# Substitutions in a minibinder against a bacterial DUF1353 protein

The target is a bacterial DUF1353 domain-containing protein.

Target sequence: MGNGIFSGNPKTEWLSDKGSDRDMRVLDAFWYIDPAGRRWDAPAGTIINGASIPRTLWSSVGSPYTGDYRRAALVHDAAMGKEGIRRADADTMFYYACLAGGCSLLQAKMLYAGVRVGAWASNTQVLSMDPAAQLPDGYRLPGQQSPRELEVRARYTVIANQLMATSDNFADIERVVNKNLGTPPGP

Starting binder sequence: SQERRDKNEYKYLRNMYLFYKKEYFEYKNNPDSGLTKEEVEALYKAYIFFKKNYKKHIKYLKAKQ

This is the structural model for those sequences.
Amino acid sequence: MGNGIFSGNPKTEWLSDKGSDRDMRVLDAFWYIDPAGRRWDAPAGTIINGASIPRTLWSSVGSPYTGDYRRAALVHDAAMGKEGIRRADADTMFYYACLAGGCSLLQAKMLYAGVRVGAWASNTQVLSMDPAAQLPDGYRLPGQQSPRELEVRARYTVIANQLMATSDNFADIERVVNKNLGTPPGP
Amino acid sequence: SQERRDKNEYKYLRNMYLFYKKEYFEYKNNPDSGLTKEEVEALYKAYIFFKKNYKKHIKYLKAKQ
Repeated sequence: MGNGIFSGNPKTEWLSDKGSDRDMRVLDAFWYIDPAGRRWDAPAGTIINGASIPRTLWSSVGSPYTGDYRRAALVHDAAMGKEGIRRADADTMFYYACLAGGCSLLQAKMLYAGVRVGAWASNTQVLSMDPAAQLPDGYRLPGQQSPRELEVRARYTVIANQLMATSDNFADIERVVNKNLGTPPGP
Repeated sequence: SQERRDKNEYKYLRNMYLFYKKEYFEYKNNPDSGLTKEEVEALYKAYIFFKKNYKKHIKYLKAKQ
């Protein structure tokens, strides 16, 4: 039971008439069971929009719709939509789910930093976590970032540098992130 | 499988290397960027880290062939 187990491969459909991010709907119930035995459900009908990680970081970590962490992103987005879920628990689950999905330790650490920065940005109101709200109306040229987006990217990069030298022990990884962002907020 | 994991790691490291290379060279001498000297240094460190790990992974893949 190292990094937990997914129920299988998810079935989803793109929602072309919704938001700028091409939201997805979960077609069949999907779940992840983490290393502690806790079950994380994404019921059929759940809408996934990629809000777990700030959009300005997607160039650094990859879109939540691609790569080996797609299943982890799905269950994390689903958890963010539920009452009574502590964000810190969902973020810890996300780390293990990324590993279970096939991410390397390095990639999983970087993705964990991504969701933790996302929680920080939301709680401090540096950014809206709606991916569509993080983009200006119309276009930006490549390399144009708002001051708030640059703050998020800079903070993420500093954390990523520290995680590059951090062990594979999750307690050590969490400690590094907490030192930079503070302990995750309670309910 | 290990082959699938190796291929995904190659793509991840390549993408991160290219991303931080582009970011570092875009901002390293740009006084209008809004980034501090410390933040530009963090971009440089990330660029060098992923360059090193990408090249190391290429050597690993060649050794397996």

However plausible they seem, the structures and binding effects described here are computed predictions, not measurements.

1. Problem: The starting binder is our first reference. Its Y20, in helix 1, rests on target T157, while its A42, in helix 2, fits against target T157 and V158 and makes a backbone hydrogen bond to N161. What does Y20F/A42L do? Solution: The predicted effect is strongly negative, and the reference stays. No reliable complex emerges. Leucine may be too large for the space at 42, but the lost hydroxyl at 20 could also matter.

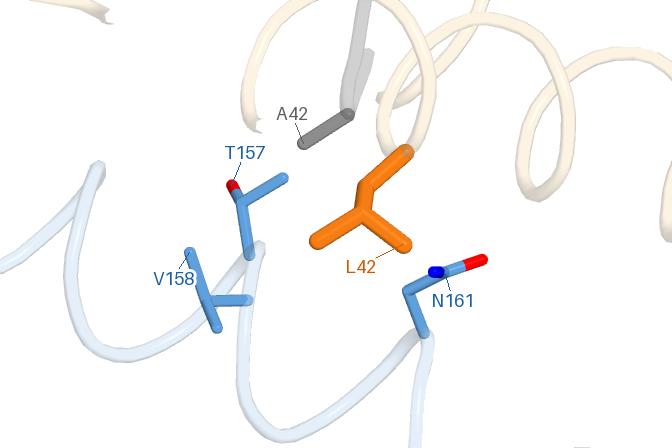
A42L beside target T157, V158 and N161, with the old side chain gray, the new one orange and target residues blue. Dashes in these pictures mark polar contacts in a single prediction; the discussion ignores those that don't recur across predictions.

2. Problem: In helix 2, binder E39 touches target A154, A42 lies against target T157 and V158, and F49 meets target L106 and M164. How does E39N/A42V/F49I fare? Solution: The calculation strongly disfavors it, and it is dropped. Its placement on the target is uncertain. Branched valine might crowd the close approach at 42, and all three new residues tend to suit helices less well than alanine does.

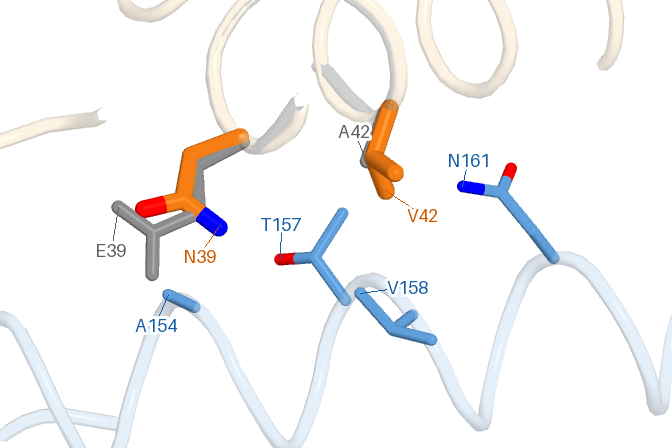
A42V and E39N laid onto the reference pose, with target A154, T157, V158 and N161.

3. Problem: In helix 1, binder R5 grazes target L99 and G102, and Y27 grazes target Q145 and L150. What if they change along with the closely packed A42, in R5Q/Y27L/A42G? Solution: The predicted effect is negative, so the reference holds. There is no dependable pose to inspect. Glycine could cost both packing and helix stability, though its share cannot be separated.

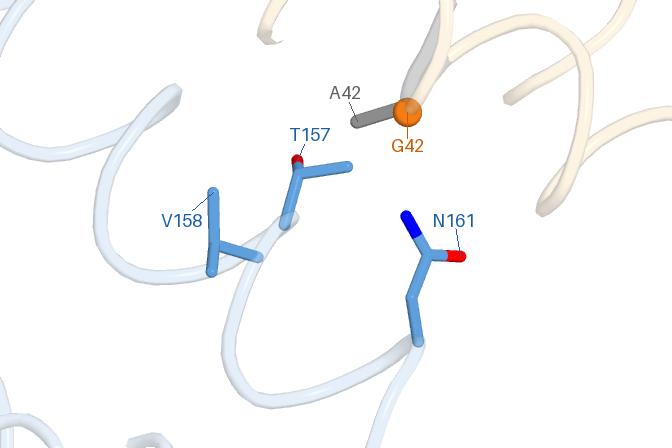
A42G with target T157, V158 and N161.

4. Problem: S33, in the binder's loop, only brushes target L150. What comes of S33W? Solution: The calculation is indifferent, and serine stays. The tryptophan reaches target P142 and G143, and binder Y27 also settles on P142, while binder A42 loses its packing on target T157. New contacts alone do not ensure a predicted gain.

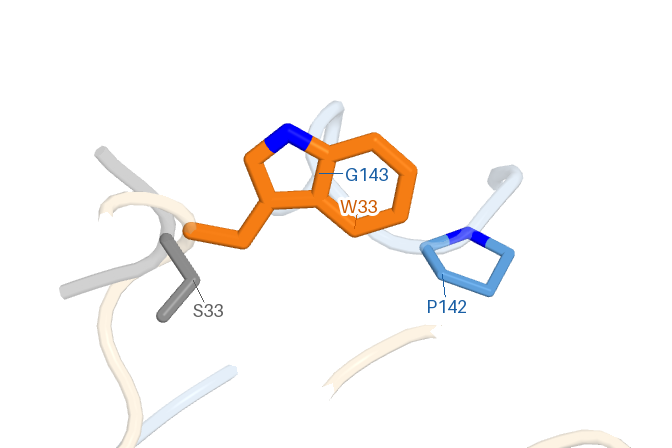
S33W with target P142 and G143.

5. Problem: Binder E26, in helix 1, has no lasting contact with the target. Does E26Y matter? Solution: It is strongly favored by the calculation and becomes the reference. The tyrosine lies against target P142 and G143, a loop surface well suited to a flat ring. Binder Y27 and A42 shift contacts just as in round 4, so the benefit probably comes from presenting the ring from a helix, or from removing the glutamate.

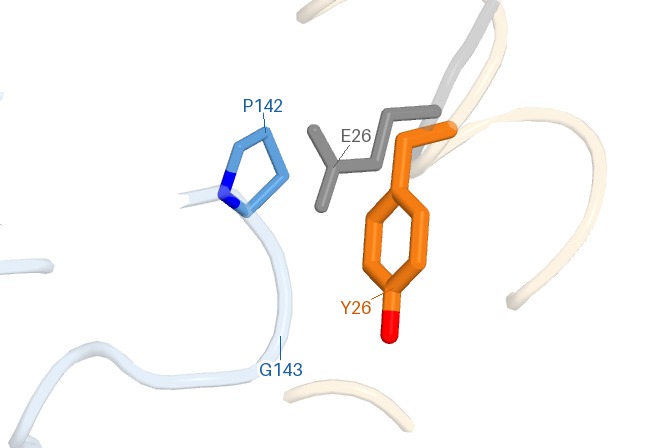
E26Y with target P142 and G143.

6. Problem: Binder E9, in helix 1, hydrogen-bonds to target S104, while binder N53, in helix 2, has no regular target partner. What is the effect of E9Y/N53E? Solution: The predicted effect is positive, and both substitutions enter the reference. Y9 trades the hydrogen bond for packing against S104, and binder A42 gains contact with target V158. E53 stays clear of the target but might help through charge or helix stability, so neither substitution earns sole credit.

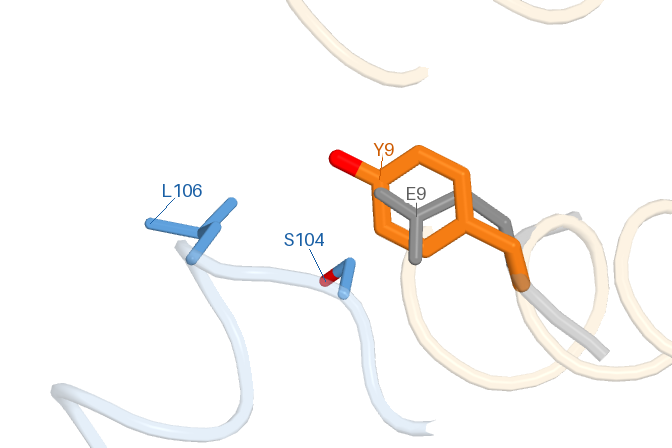
E9Y with target S104 and L106.

7. Problem: Binder S33 still lies at the fringe of target L150. What happens when S33G removes its side chain? Solution: The predicted effect is neutral, leaving the reference unchanged. Glycine makes the same glancing contact, which suggests that this loop side chain contributes little.

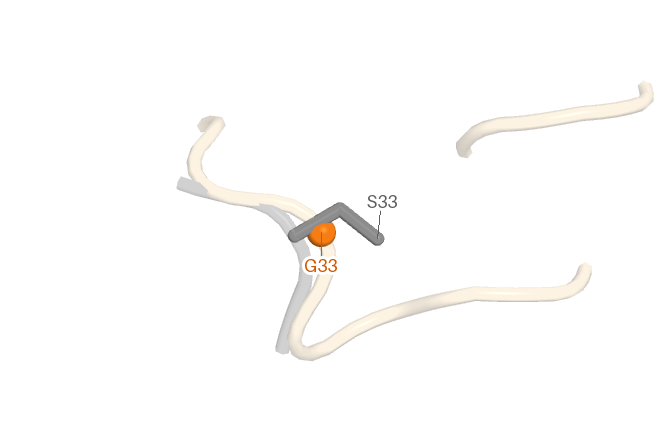
S33G, with no target residue near enough to be drawn.

8. Problem: Binder Y12, in helix 1, leans on target Q107. How does Y12L compare? Solution: It is neither favored nor disfavored, and is not kept. Leucine retains the Q107 contact. Binder Y9 gains target L106 and binder M16 gains target V61 and M110, while binder A42 leaves target V158. A smaller nonpolar side chain apparently serves about as well as tyrosine.

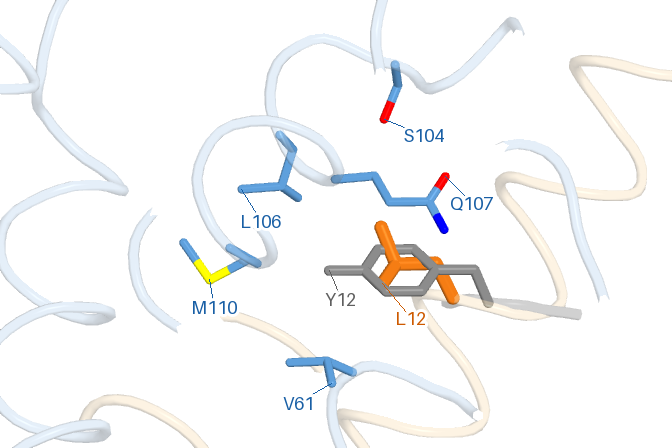
Y12L with target V61, S104, L106, Q107 and M110.

9. Problem: In helix 1, binder F19 covers target S59, S60, Y139 and R153, and binder E23 forms a salt bridge with that arginine. G34, in the binder's loop, skims target L150. What follows from F19L/E23Q/G34S? Solution: The predicted effect is large and negative, and the reference stands. L19 keeps only S60 and R153, Q23 makes just faint contacts, and S34 remains peripheral. Binder Y27 gains a hydrogen bond to the backbone of target G143. Losing the charge pair is a likely cause, perhaps compounded by thinner packing at 19.

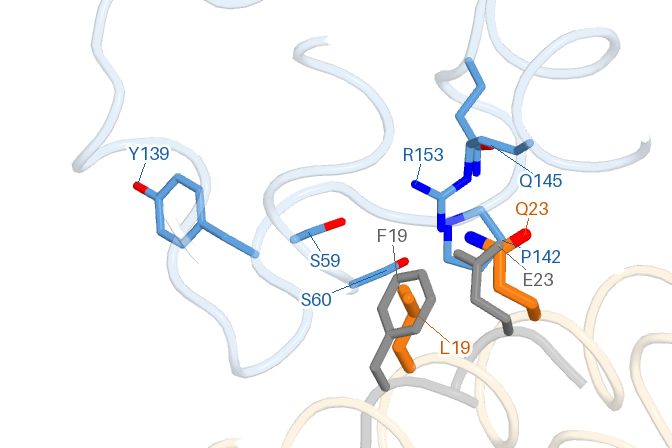
F19L and E23Q with target S59, S60, Y139, P142, Q145 and R153.

10. Problem: L35, in the binder's loop, sits against target L150. What does a charge do here, in L35E? Solution: The calculation finds little difference, and leucine stays. Glutamate still rests on L150, presumably through its methylene groups. Elsewhere, binder Y27 hydrogen-bonds to the backbone of target G143, and binder A42 loses target V158.

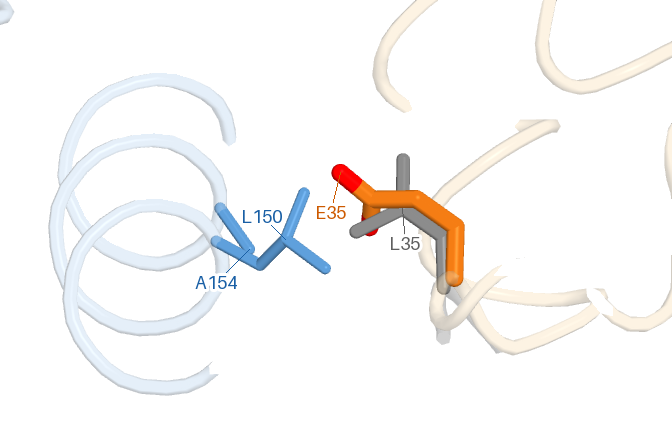
L35E with target L150 and A154.

11. Problem: Binder N8, in helix 1, hydrogen-bonds to target D68. Binder Y20 now only grazes target S60, Y156 and T157, and binder F50, in helix 2, contacts target M164. Where does N8M/Y20A/F50W land? Solution: Its predicted effect is about nil, and it is set aside. M8 gives up the hydrogen bond and A20 has no stable contact, but W50 spreads across target L106, M110 and M164. The backbone hydrogen bond from binder A46 to target N161 also goes. The larger ring may offset these losses, or they may simply be minor.

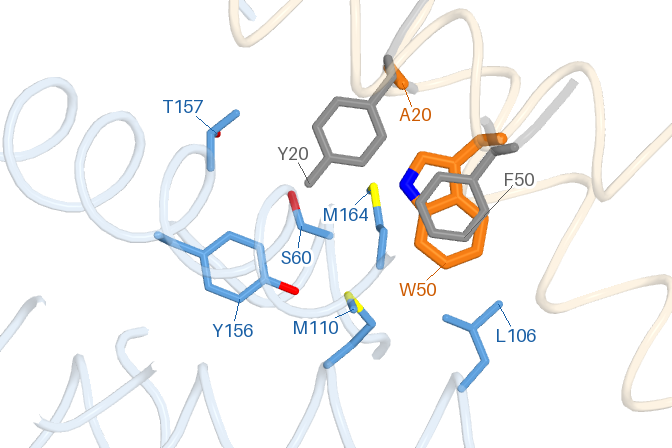
F50W and Y20A with target S60, L106, M110, Y156, T157 and M164.

12. Problem: Binder E23 pairs with target R153, while binder L35 and E39 touch target L150 and A154, respectively. What should we expect of E23F/L35D/E39L? Solution: The variant is disfavored by the calculation and discarded. F23 nestles among target L141, P142, Q145 and R153, and L39 meets R153 and A154, but the salt bridge is gone and D35 loses L150. The added packing seemingly cannot replace the charge pair, although aspartate, shorter than the tolerated glutamate at 35, may share the blame.

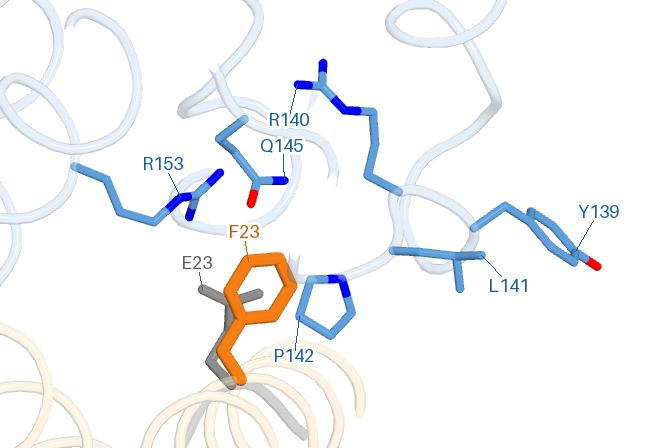
E23F with target Y139, R140, L141, P142, Q145 and R153.

13. Problem: Binder Y12 still rests on target Q107. Does Y12F, which removes only a hydroxyl, change anything? Solution: The predicted effect is positive, giving a new reference. F12 contacts target L106, Q107 and M110. Binder M16 gains target V61 and M110, binder Y20 hydrogen-bonds to target T157, and binder A42 loses target V158. Since leucine brings the same M16 contacts without benefit, this largely nonpolar patch probably prefers a full ring with no polar tip.

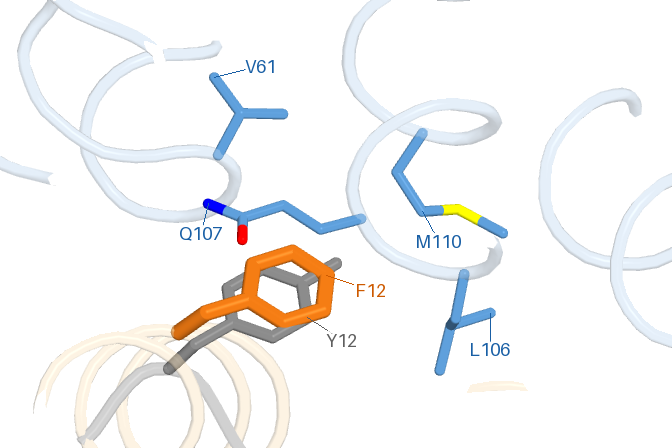
Y12F with target V61, L106, Q107 and M110.

14. Problem: Binder R5, early in helix 1, now lies against target G102. What does R5Y bring? Solution: The calculation shows no real preference, so arginine remains. Tyrosine rests on target S104 instead, apparently exchanging one edge contact for another of similar worth.

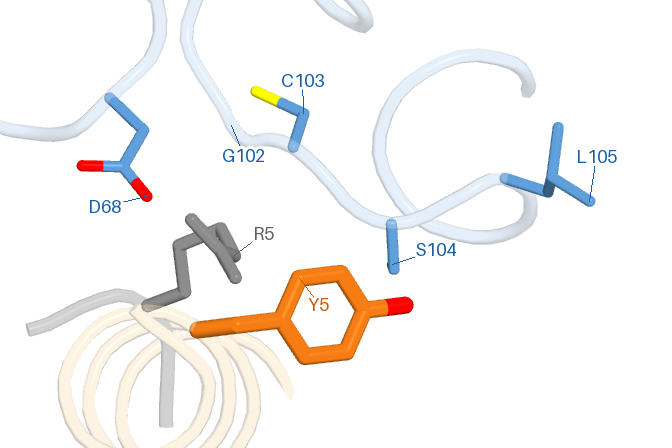
R5Y with target D68, G102, C103, S104 and L105.

15. Problem: Binder F19 contacts target S59, S60 and R153, and binder Y20 hydrogen-bonds to target T157. Binder E23 has a hydrogen bond to target Q145 besides its salt bridge. How does F19R/Y20R/E23M perform? Solution: It is heavily disfavored by the calculation, and the reference is retained. No trustworthy binding arrangement is found. Repulsion is a reasonable guess, since two positive charges arrive near target R153 just as its acidic partner disappears.

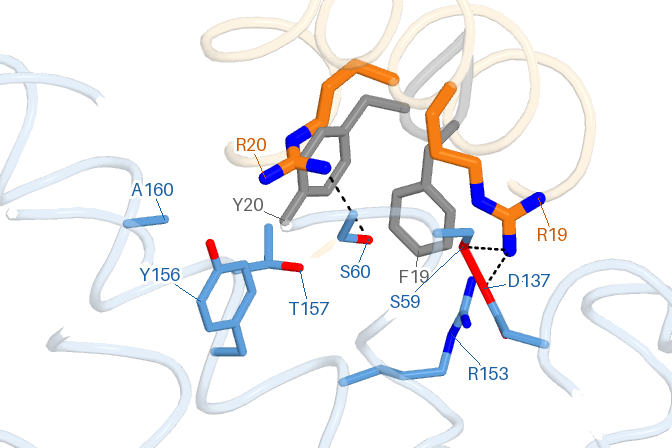
F19R and Y20R with target S59, S60, D137, R153, Y156, T157 and A160.

16. Problem: G34, in the binder's loop, hardly reaches target L150. What if G34Y puts a ring there? Solution: The predicted effect is neutral, and glycine is kept. The tyrosine lies on target P147 and L150, but binder K22 and Y27 lose their packing on target P142, and binder E23 loses its hydrogen bond to target Q145. Gains and losses plausibly cancel.

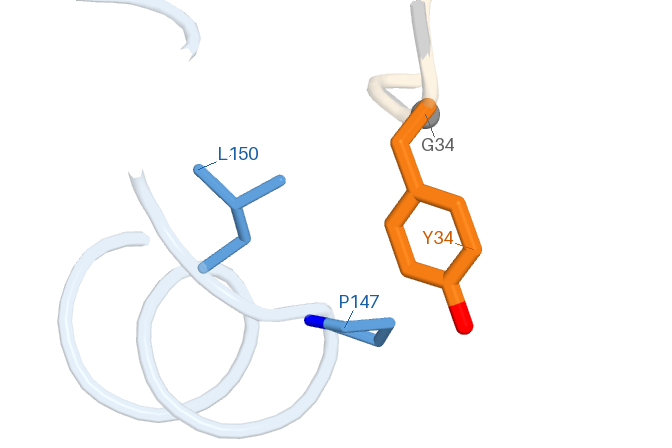
G34Y with target P147 and L150.

17. Problem: Binder Y9 touches target S104, binder F19 covers target S59, S60 and R153, and binder E39 meets target A154. What is the verdict on Y9E/F19I/E39Q? Solution: The calculation favors it, and it becomes the reference. E9 restores the hydrogen bond to S104, I19 fits against target S59 and Y139, and Q39 keeps A154. Binder F12 and N15 gain target V61 and S60, respectively, and binder E23 hydrogen-bonds to Y139. Isoleucine may let its neighbors settle more closely, but no substitution is tested alone. Because position 9 changes in both directions within favored variants, its preference remains unsettled.

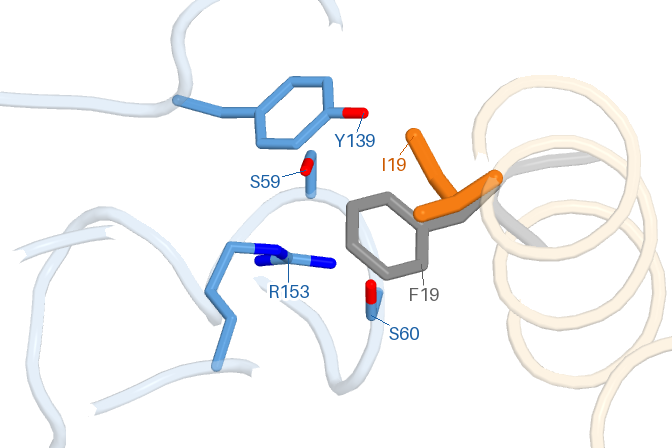
F19I with target S59, S60, Y139 and R153.

The round 17 variant ranks best overall. It differs from the start by Y12F/F19I/E26Y/E39Q/N53E, is strongly favored over it by the calculation, and has a confidently predicted interface.

Final binder sequence: SQERRDKNEYKFLRNMYLIYKKEYFYYKNNPDSGLTKEQVEALYKAYIFFKKEYKKHIKYLKAKQ

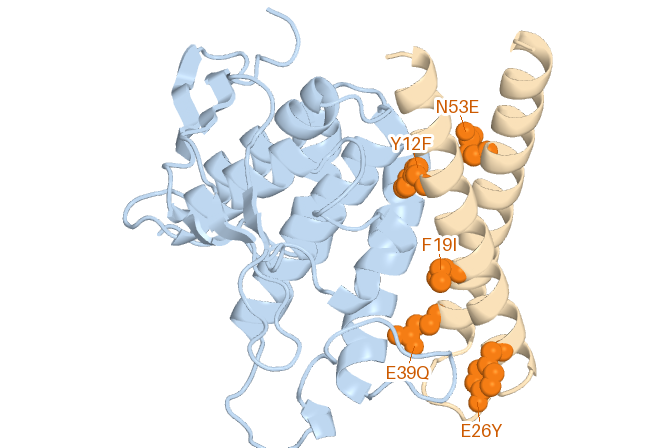
The whole final complex, with the target pale blue, the binder pale orange and side chains that differ from the start as orange spheres.

What, then, does this target want? The predictions favor two aromatic residues on the binder's first helix, each supported by a single substitution: tyrosine at 26 against target P142 and G143, and phenylalanine at 12 against target V61, L106, Q107 and M110. Between them, they favor a nonpolar side chain at 19 and a glutamate at 23 to pair with target R153, though that evidence comes from combined substitutions. In the final model, binder M16, F49 and F50 add hydrophobic packing, while binder N8, E9, Y20 and Y27 supply hydrogen bonds. On helix 2, the small A42 and A46 let the backbone hydrogen-bond to target N161.

The predictions argue against replacing binder A42 or E23, since every variant that does so is disfavored, and against placing positive charges near target R153. Large rings at binder loop positions 33 and 34 add contacts but bring no predicted benefit.